# Side-chain swaps in a minibinder against a DUF5615 domain-containing protein

The target was a DUF5615 domain-containing protein.

Target sequence: MKLLLDEMLSPVIARELRKRGHDVESVAGNPGREAMSDPEVLVFARTEHRAIVTNNLRDYRPLHNEAIVPGGNGHFGMIFIPGSYRRTRADTGRIIAALEAILAKQPGETDLINGETWL

Starting binder sequence: SLEELEAALRQRLRERDRAAQQLDDDPDPNDDPDVDPDTPEGRQRFERYEQRERDYQKAAQAFQKAWRALQAA

Modelled complex:
């Protein structure tokens, strides 16, 4: 499964996961992506066959709902980070470990298609 | 039957939407500068929000199962 981290997540997470052999990109720290709206992030992720990783359920839940109706465009998955992960700046390591666990359970590009899961 | 699967899906959708509304109505304590997670009050605030997140997760999982069952029928 390929991942796209939204703009609120540190690009360090993507860089570390790439060092571990995973296909992970980030919105943050990438010129040309940083100004994308949430709908544009969804289109970009769909074009590249990436599941979206975000801590912003409020903004992404409506986009998920619209994508999965009959006739909707779909998506390759959404992974939500619960509020407990944002209490400290030291959570980067916990997020990396939890994402690796999901990637181990969900190795195929379509394993989380049109679905949602949580760290 | 297909009718039973569709009724179950509609039921799970209502439950998910209710859980989502409860979560949306409770401001995320990570965004509130007055909430300190190192105080008893702050911890209680985070615990309540996290329980609403878990409630939504369970409802979303139930909806996803119903959706997949209908698609497989």
């Amino acid at each position: 499964m390929k991942l796209l981290l939204d703009e609120m997540l540190s690009p360090v997470i993507a860089r570390e996961l790439r060092k571990r052999g995973h296909d992970v990109e980030s919105v943050a720290g990438n010129p040309g992506r940083e100004a994308m709206s949430d709908p544009e992030v969804l289109v970009f992720a769909r074009t590249e066959h990436r599941a979206i990783v975000t801590n912003n359920l409020r903004d992404y839940r409506p986009l998920h709902n619209e994508a999965i109706v009959p006739g909707g465009n779909g998506h390759f998955g959404m992974i939500f980070i619960p509020g407990s992960y944002r209490r400290t700046r030291a959570d980067t390591g916990r997020i990396i470990a939890a994402l690796e666990a999901i990637l181990a359970k969900q190795p195929g590009e379509t394993d989380l298609i049109n679905g949602e899961t949580w760290l | 039957s297909l009718e039973e699967l569709e009724a179950a899906l509609r039921q799970r959708l209502r439950e998910r939407d209710r859980a989502a509304q409860q979560l949306d109505d409770d401001p995320d304590p990570n965004d509130d500068p007055d909430v300190d997670p190192d105080t008893p009050e702050g911890r209680q605030r985070f615990e309540r929000y996290e329980q609403r997140e878990r409630d939504y997760q369970k409802a979303a999982q139930a909806f996803q199962k119903a959706w997949r069952a209908l698609q497989a029928a």

All structures and binding effects described here were computed rather than measured, so experiments might show something different.

## E53->M and Q57->L

The first variant combined E53->M and Q57->L in the binder's second helix, and computed binding went down sharply. E53 had rested against target P82 and W118 and hydrogen-bonded to the G83 backbone, while Q57 had also touched target W118. Neither hydrophobic replacement could supply that bond, a possible cause, but the variant had no reliable bound structure to inspect. The starting design remained the incumbent.

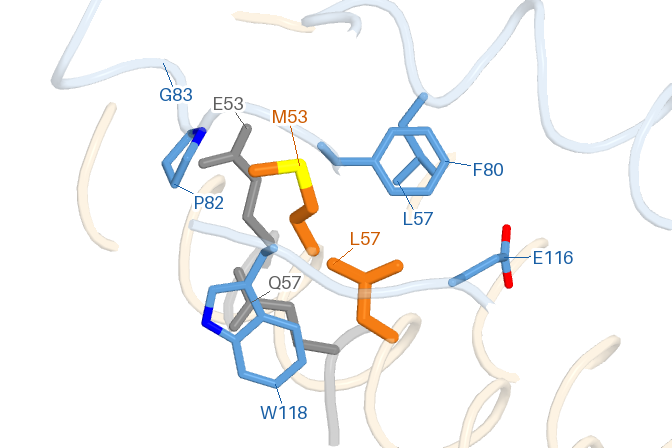
E53->M and Q57->L near target P82, G83 and W118, with old side chains in gray, new ones in orange and target residues in blue. These views use one predicted model apiece and draw its polar contacts as dashes; the text counts only contacts that most of the models share.

## D28->E and Q64->K

Pairing D28->E in the binder's loop with Q64->K in its second helix gave a poorer predicted binder. D28 had formed a salt bridge with target R86, whereas Q64 had only grazed target G115. Glutamate kept the negative charge on a longer side chain, and lysine added a positive one. With the variant's placement uncertain, neither swap could be singled out, and both were dropped.

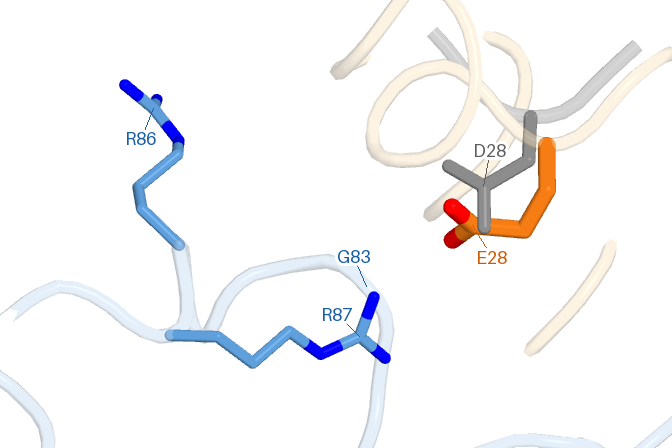
D28->E beside target G83, R86 and R87.

## R68->K

The swap R68->K, late in the second helix, left computed binding essentially unchanged. The arginine had only brushed target D111 and I113, and the lysine made no lasting contact, so there was apparently little to lose. The incumbent kept R68.

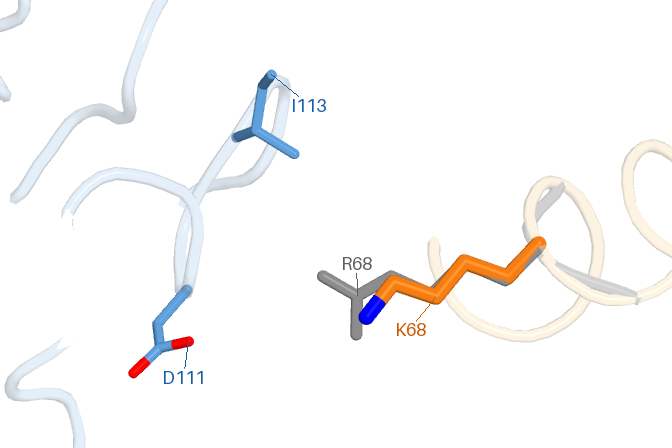
R68->K with target D111 and I113.

## E50->H and E53->S

Together, E50->H and E53->S were predicted to impair binding severely. In the second helix, E50 had touched target S84 and formed a salt bridge with R87, one turn from where E53 met target P82, G83 and W118. Removing both carboxylates probably undid these polar attachments, although no dependable complex emerged. The variant was set aside.

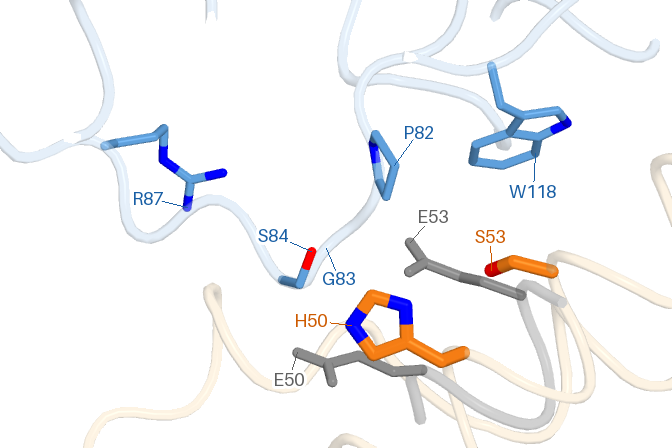
E50->H and E53->S facing target G83, S84, R87 and W118.

## F46->W and W67->Y

With F46->W and W67->Y, toward opposite ends of the second helix, computed binding went up substantially. F46 had leaned on target R87 alone; the broader tryptophan also covered G83 and S84, while binder E50 lost its contact with S84. W67 had scarcely reached target I68, but tyrosine settled against it and hydrogen-bonded to its backbone. Either improved fit could have supplied the gain. This variant became the incumbent.

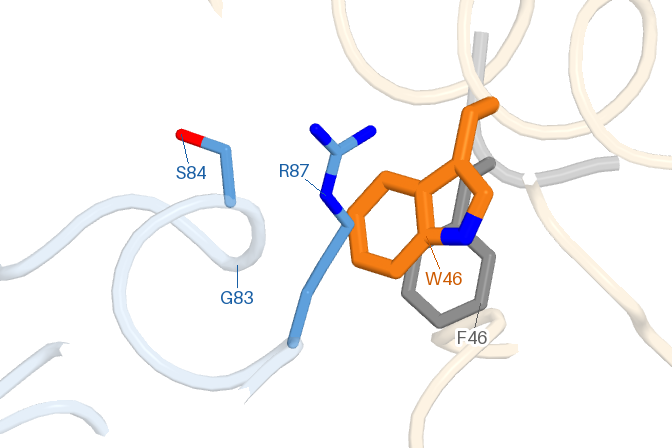
F46->W alongside target G83, S84 and R87.

## E53->Y

The single swap E53->Y produced a much poorer predicted binder. Tyrosine still met target P82 and W118 and added L57, but lost the hydrogen bond to the G83 backbone. The binder's loop also shifted its contacts from target R86 to R87, which binder W46 no longer touched. Extra hydrophobic contact apparently could not replace the glutamate's polar attachment, and E53 stayed.

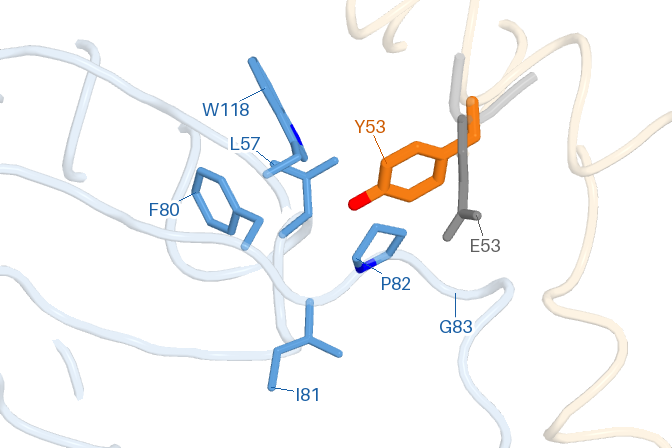
E53->Y among target L57, P82, G83 and W118.

## E53->K

Computed binding fell steeply with E53->K. A glutamate side chain can accept a hydrogen bond from a backbone amide such as that of target G83, whereas a positively charged lysine cannot. That explanation remained an inference, because the variant could not be placed reliably. The incumbent was retained.

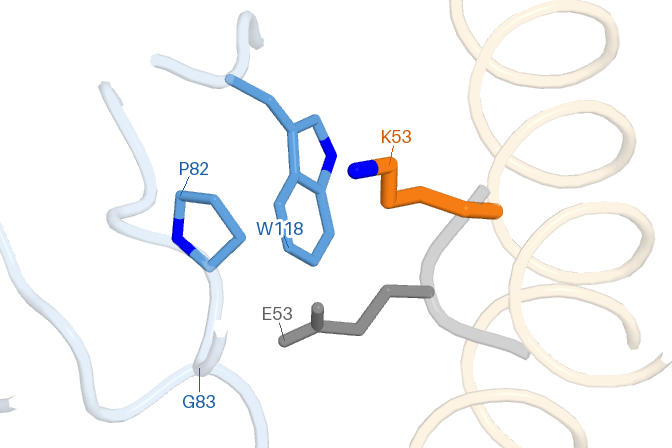
E53->K near target P82, G83 and W118.

## D17->E

In the first helix, D17->E was predicted to improve binding. The aspartate had made no persistent contact, but glutamate formed a salt bridge with target R61 and a hydrogen bond with N65. One extra methylene seemingly brought the same charge within reach. Elsewhere, binder Y67 moved its hydrogen bond from the target's I68 backbone to N114, against which it now also rested. The swap was carried forward.

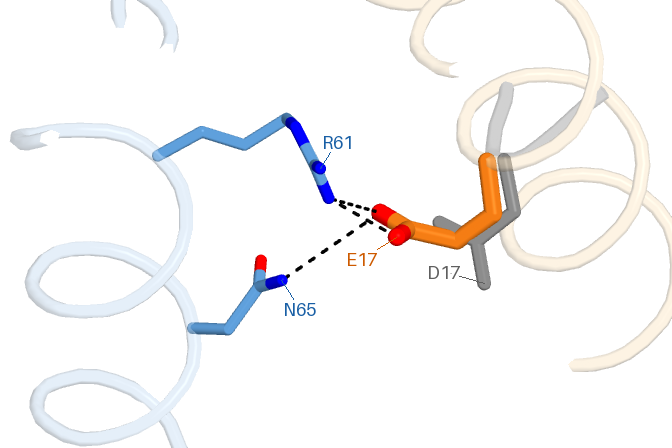
D17->E opposite target R61 and N65.

## D28->S and Q57->M

A variant carrying D28->S and Q57->M was a far poorer predicted binder. Neutral serine gave up the loop's salt bridge to target R86, while methionine lay against target W118 as glutamine had. A new salt bridge between binder R16 and target E116 did not compensate. The lost charge pair seemed the likelier cause, though the swaps were not tested separately. Neither was kept.

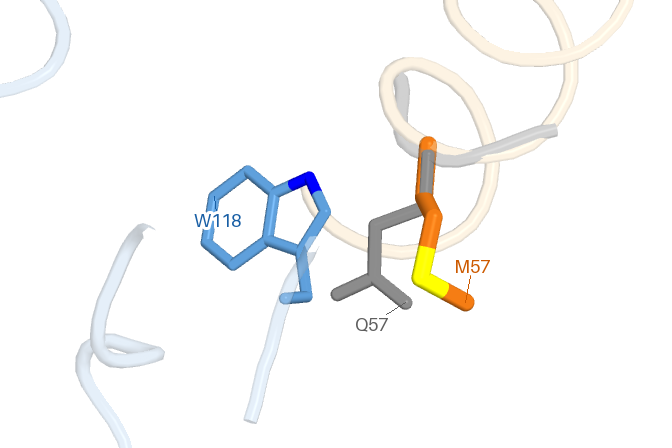
Q57->M next to target W118.

## E53->G

The swap E53->G sent computed binding down markedly, and no trustworthy bound arrangement was found. Glycine left no side chain to meet target P82, G83 or W118, and its flexibility may also have loosened the second helix. The incumbent stood.

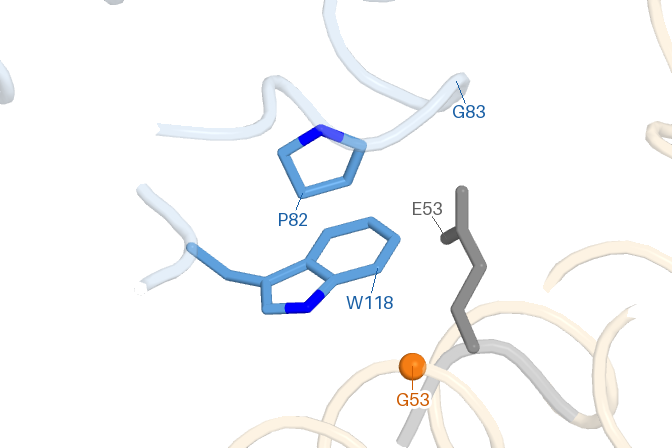
E53->G with target P82, G83 and W118.

## A60->H

In the second helix, A60->H was predicted to impair binding greatly. The small alanine had sat against target E116, suggesting a space too tight for an imidazole ring. The variant's position was too uncertain to confirm a clash, and alanine was retained.

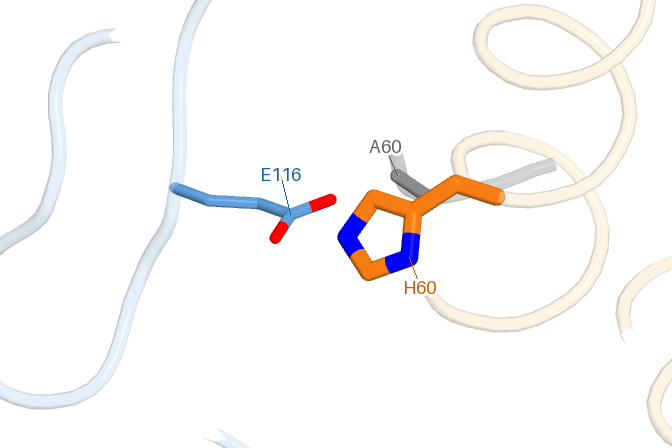
A60->H beside target E116.

## E50->Y and E53->K

Combining E50->Y with E53->K gave a much poorer predicted binder with no well-defined placement. The swaps removed the carboxylates that had engaged target R87 and the G83 backbone. Since E53->K alone had already caused a large loss, this variant revealed little about tyrosine at binder position 50. Both swaps were discarded.

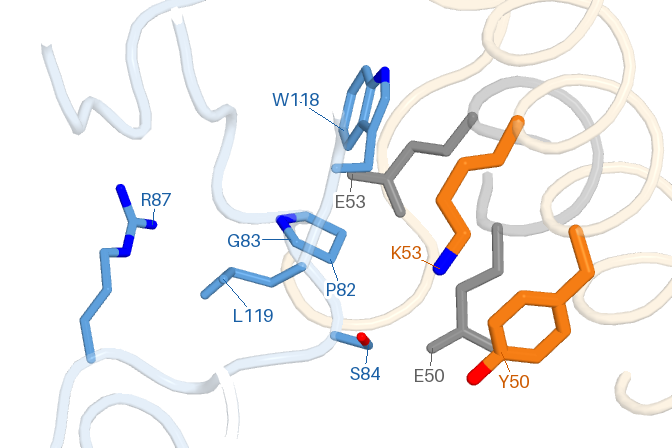
E50->Y and E53->K near target G83, S84, R87 and W118.

## Y56->K

Computed binding dropped heavily after Y56->K, midway along the second helix. The tyrosine had nestled among target L57, R61, E116 and W118 and hydrogen-bonded to E116. Lysine might in principle have paired with that glutamate, but its slender chain probably could not replace the ring. No convincing complex was obtained, and Y56 stayed.

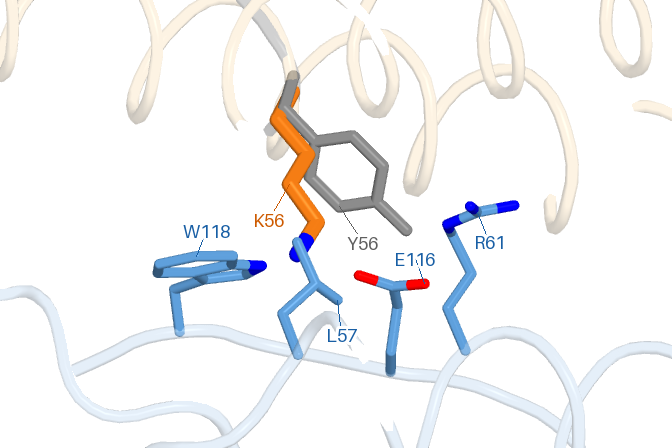
Y56->K, overlaid on the earlier design's pose, among target L57, R61, E116 and W118.

## Y56->F

The swap Y56->F was predicted to impair binding strongly. Phenylalanine preserved the contacts with target L57, R61 and W118, but neither touched nor hydrogen-bonded to E116. Binder N30, E53 and A60 also lost contacts, while R16 and E50 gained some. As only a hydroxyl had been removed, its bond to target E116 appeared important for seating the binder. The incumbent was unchanged.

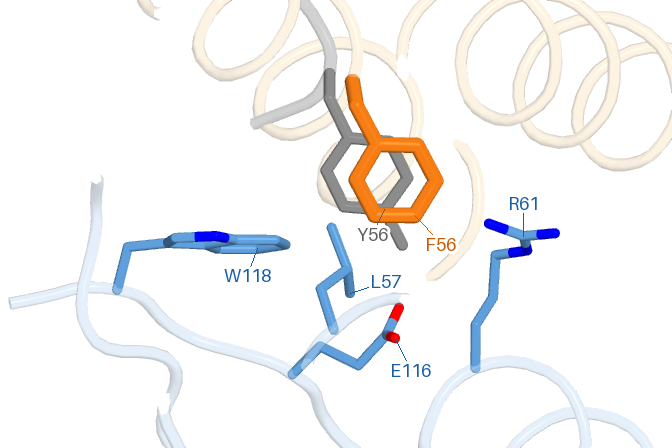
Y56->F with target L57, R61, E116 and W118.

## R68->Y

The R68->Y variant was a better predicted binder. In the incumbent, R68 had by now formed a hydrogen bond to the backbone of target I113, and tyrosine did the same. The contacts therefore did not explain the gain. Y68 was carried forward.

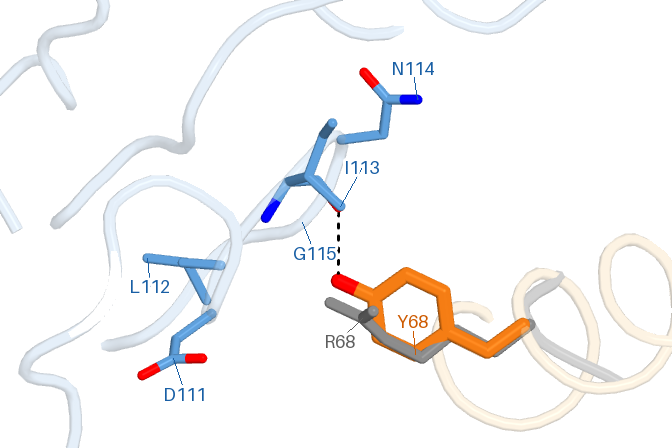
R68->Y along the target stretch from D111 to G115.

## L13->F and A20->G

Computed binding went up when L13->F and A20->G were made together in the first helix. Leucine had lacked a stable contact, whereas phenylalanine lay against target N65. Alanine had rested on target R61, which glycine hardly reached. Binder R16 also gained a salt bridge to target E116, and binder D24 a contact with target R58. The larger ring, the room left by glycine, or both may have helped the helix settle. This variant became the incumbent.

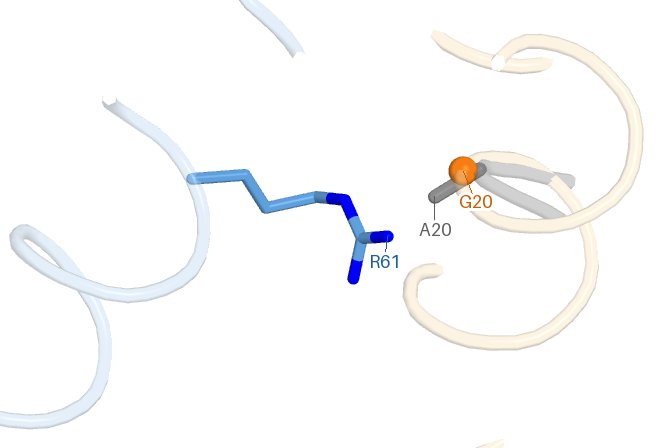
A20->G next to target R61.

## F13->M and E53->D

The pair F13->M and E53->D yielded a far poorer predicted binder. Methionine lost the contact with target N65. Aspartate kept the hydrogen bond to target G83 but, being shorter, no longer reached P82 or W118. The salt bridges from binder E17 and D28 also disappeared, despite new contacts from binder P37, W46 and Y49. Length as well as charge may have mattered at position 53, although the accompanying swap prevented a firm conclusion. Neither was adopted.

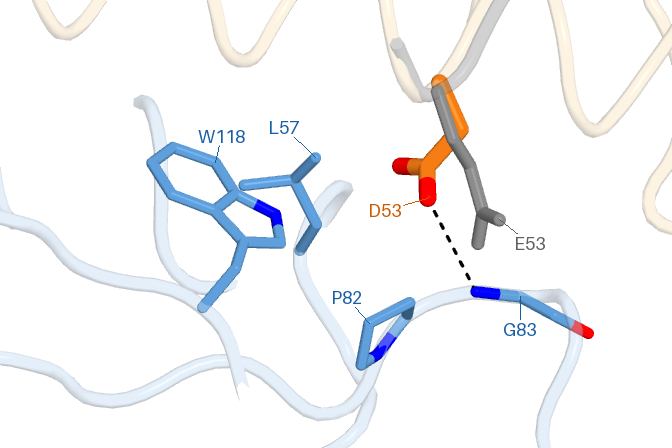
E53->D among target L57, P82, G83 and W118.

## The design with L13->F, D17->E, A20->G, F46->W, W67->Y and R68->Y

The best design overall carried these six swaps. It was a far better predicted binder than the starting design, and its interface was modelled with confidence.

Final binder sequence: SLEELEAALRQRFRERERAGQQLDDDPDPNDDPDVDPDTPEGRQRWERYEQRERDYQKAAQAFQKAYYALQAA

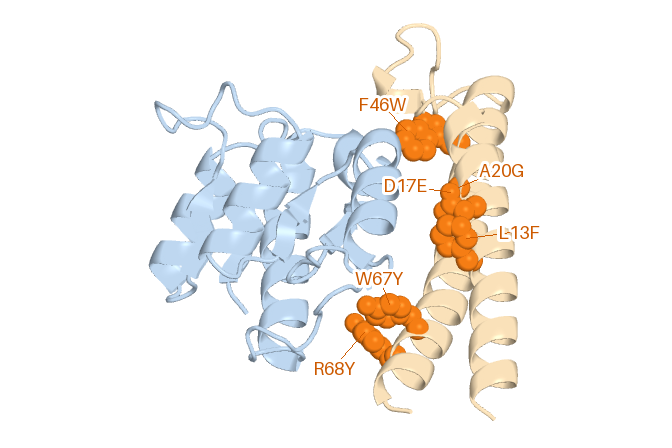
The whole final complex, with the target in pale blue, the binder in pale orange and side chains that differ from the start as orange spheres.

The predictions favored a central pair of binder residues that combined packing with a hydrogen bond. Position 53 called for glutamate, lying against target P82 and W118 and bonding to the G83 backbone. Position 56 called for tyrosine, with its ring among target L57, R61 and W118 and its hydroxyl directed to E116. Nearby, a small alanine suited binder position 60.

Around this center, the predictions favored acidic binder side chains facing the target's arginines: E17 and D24 for R61, D28 and D31 for R86, and E50 for R87. Aromatic residues suited the edges, namely binder F13, W46, Y67 and Y68, though only Y68 was tested alone. For computed binding, the changes to avoid were replacing E53, removing the hydroxyl or ring of Y56, putting a bulky residue such as histidine at position 60 and, less certainly, disturbing the salt bridge made by D28.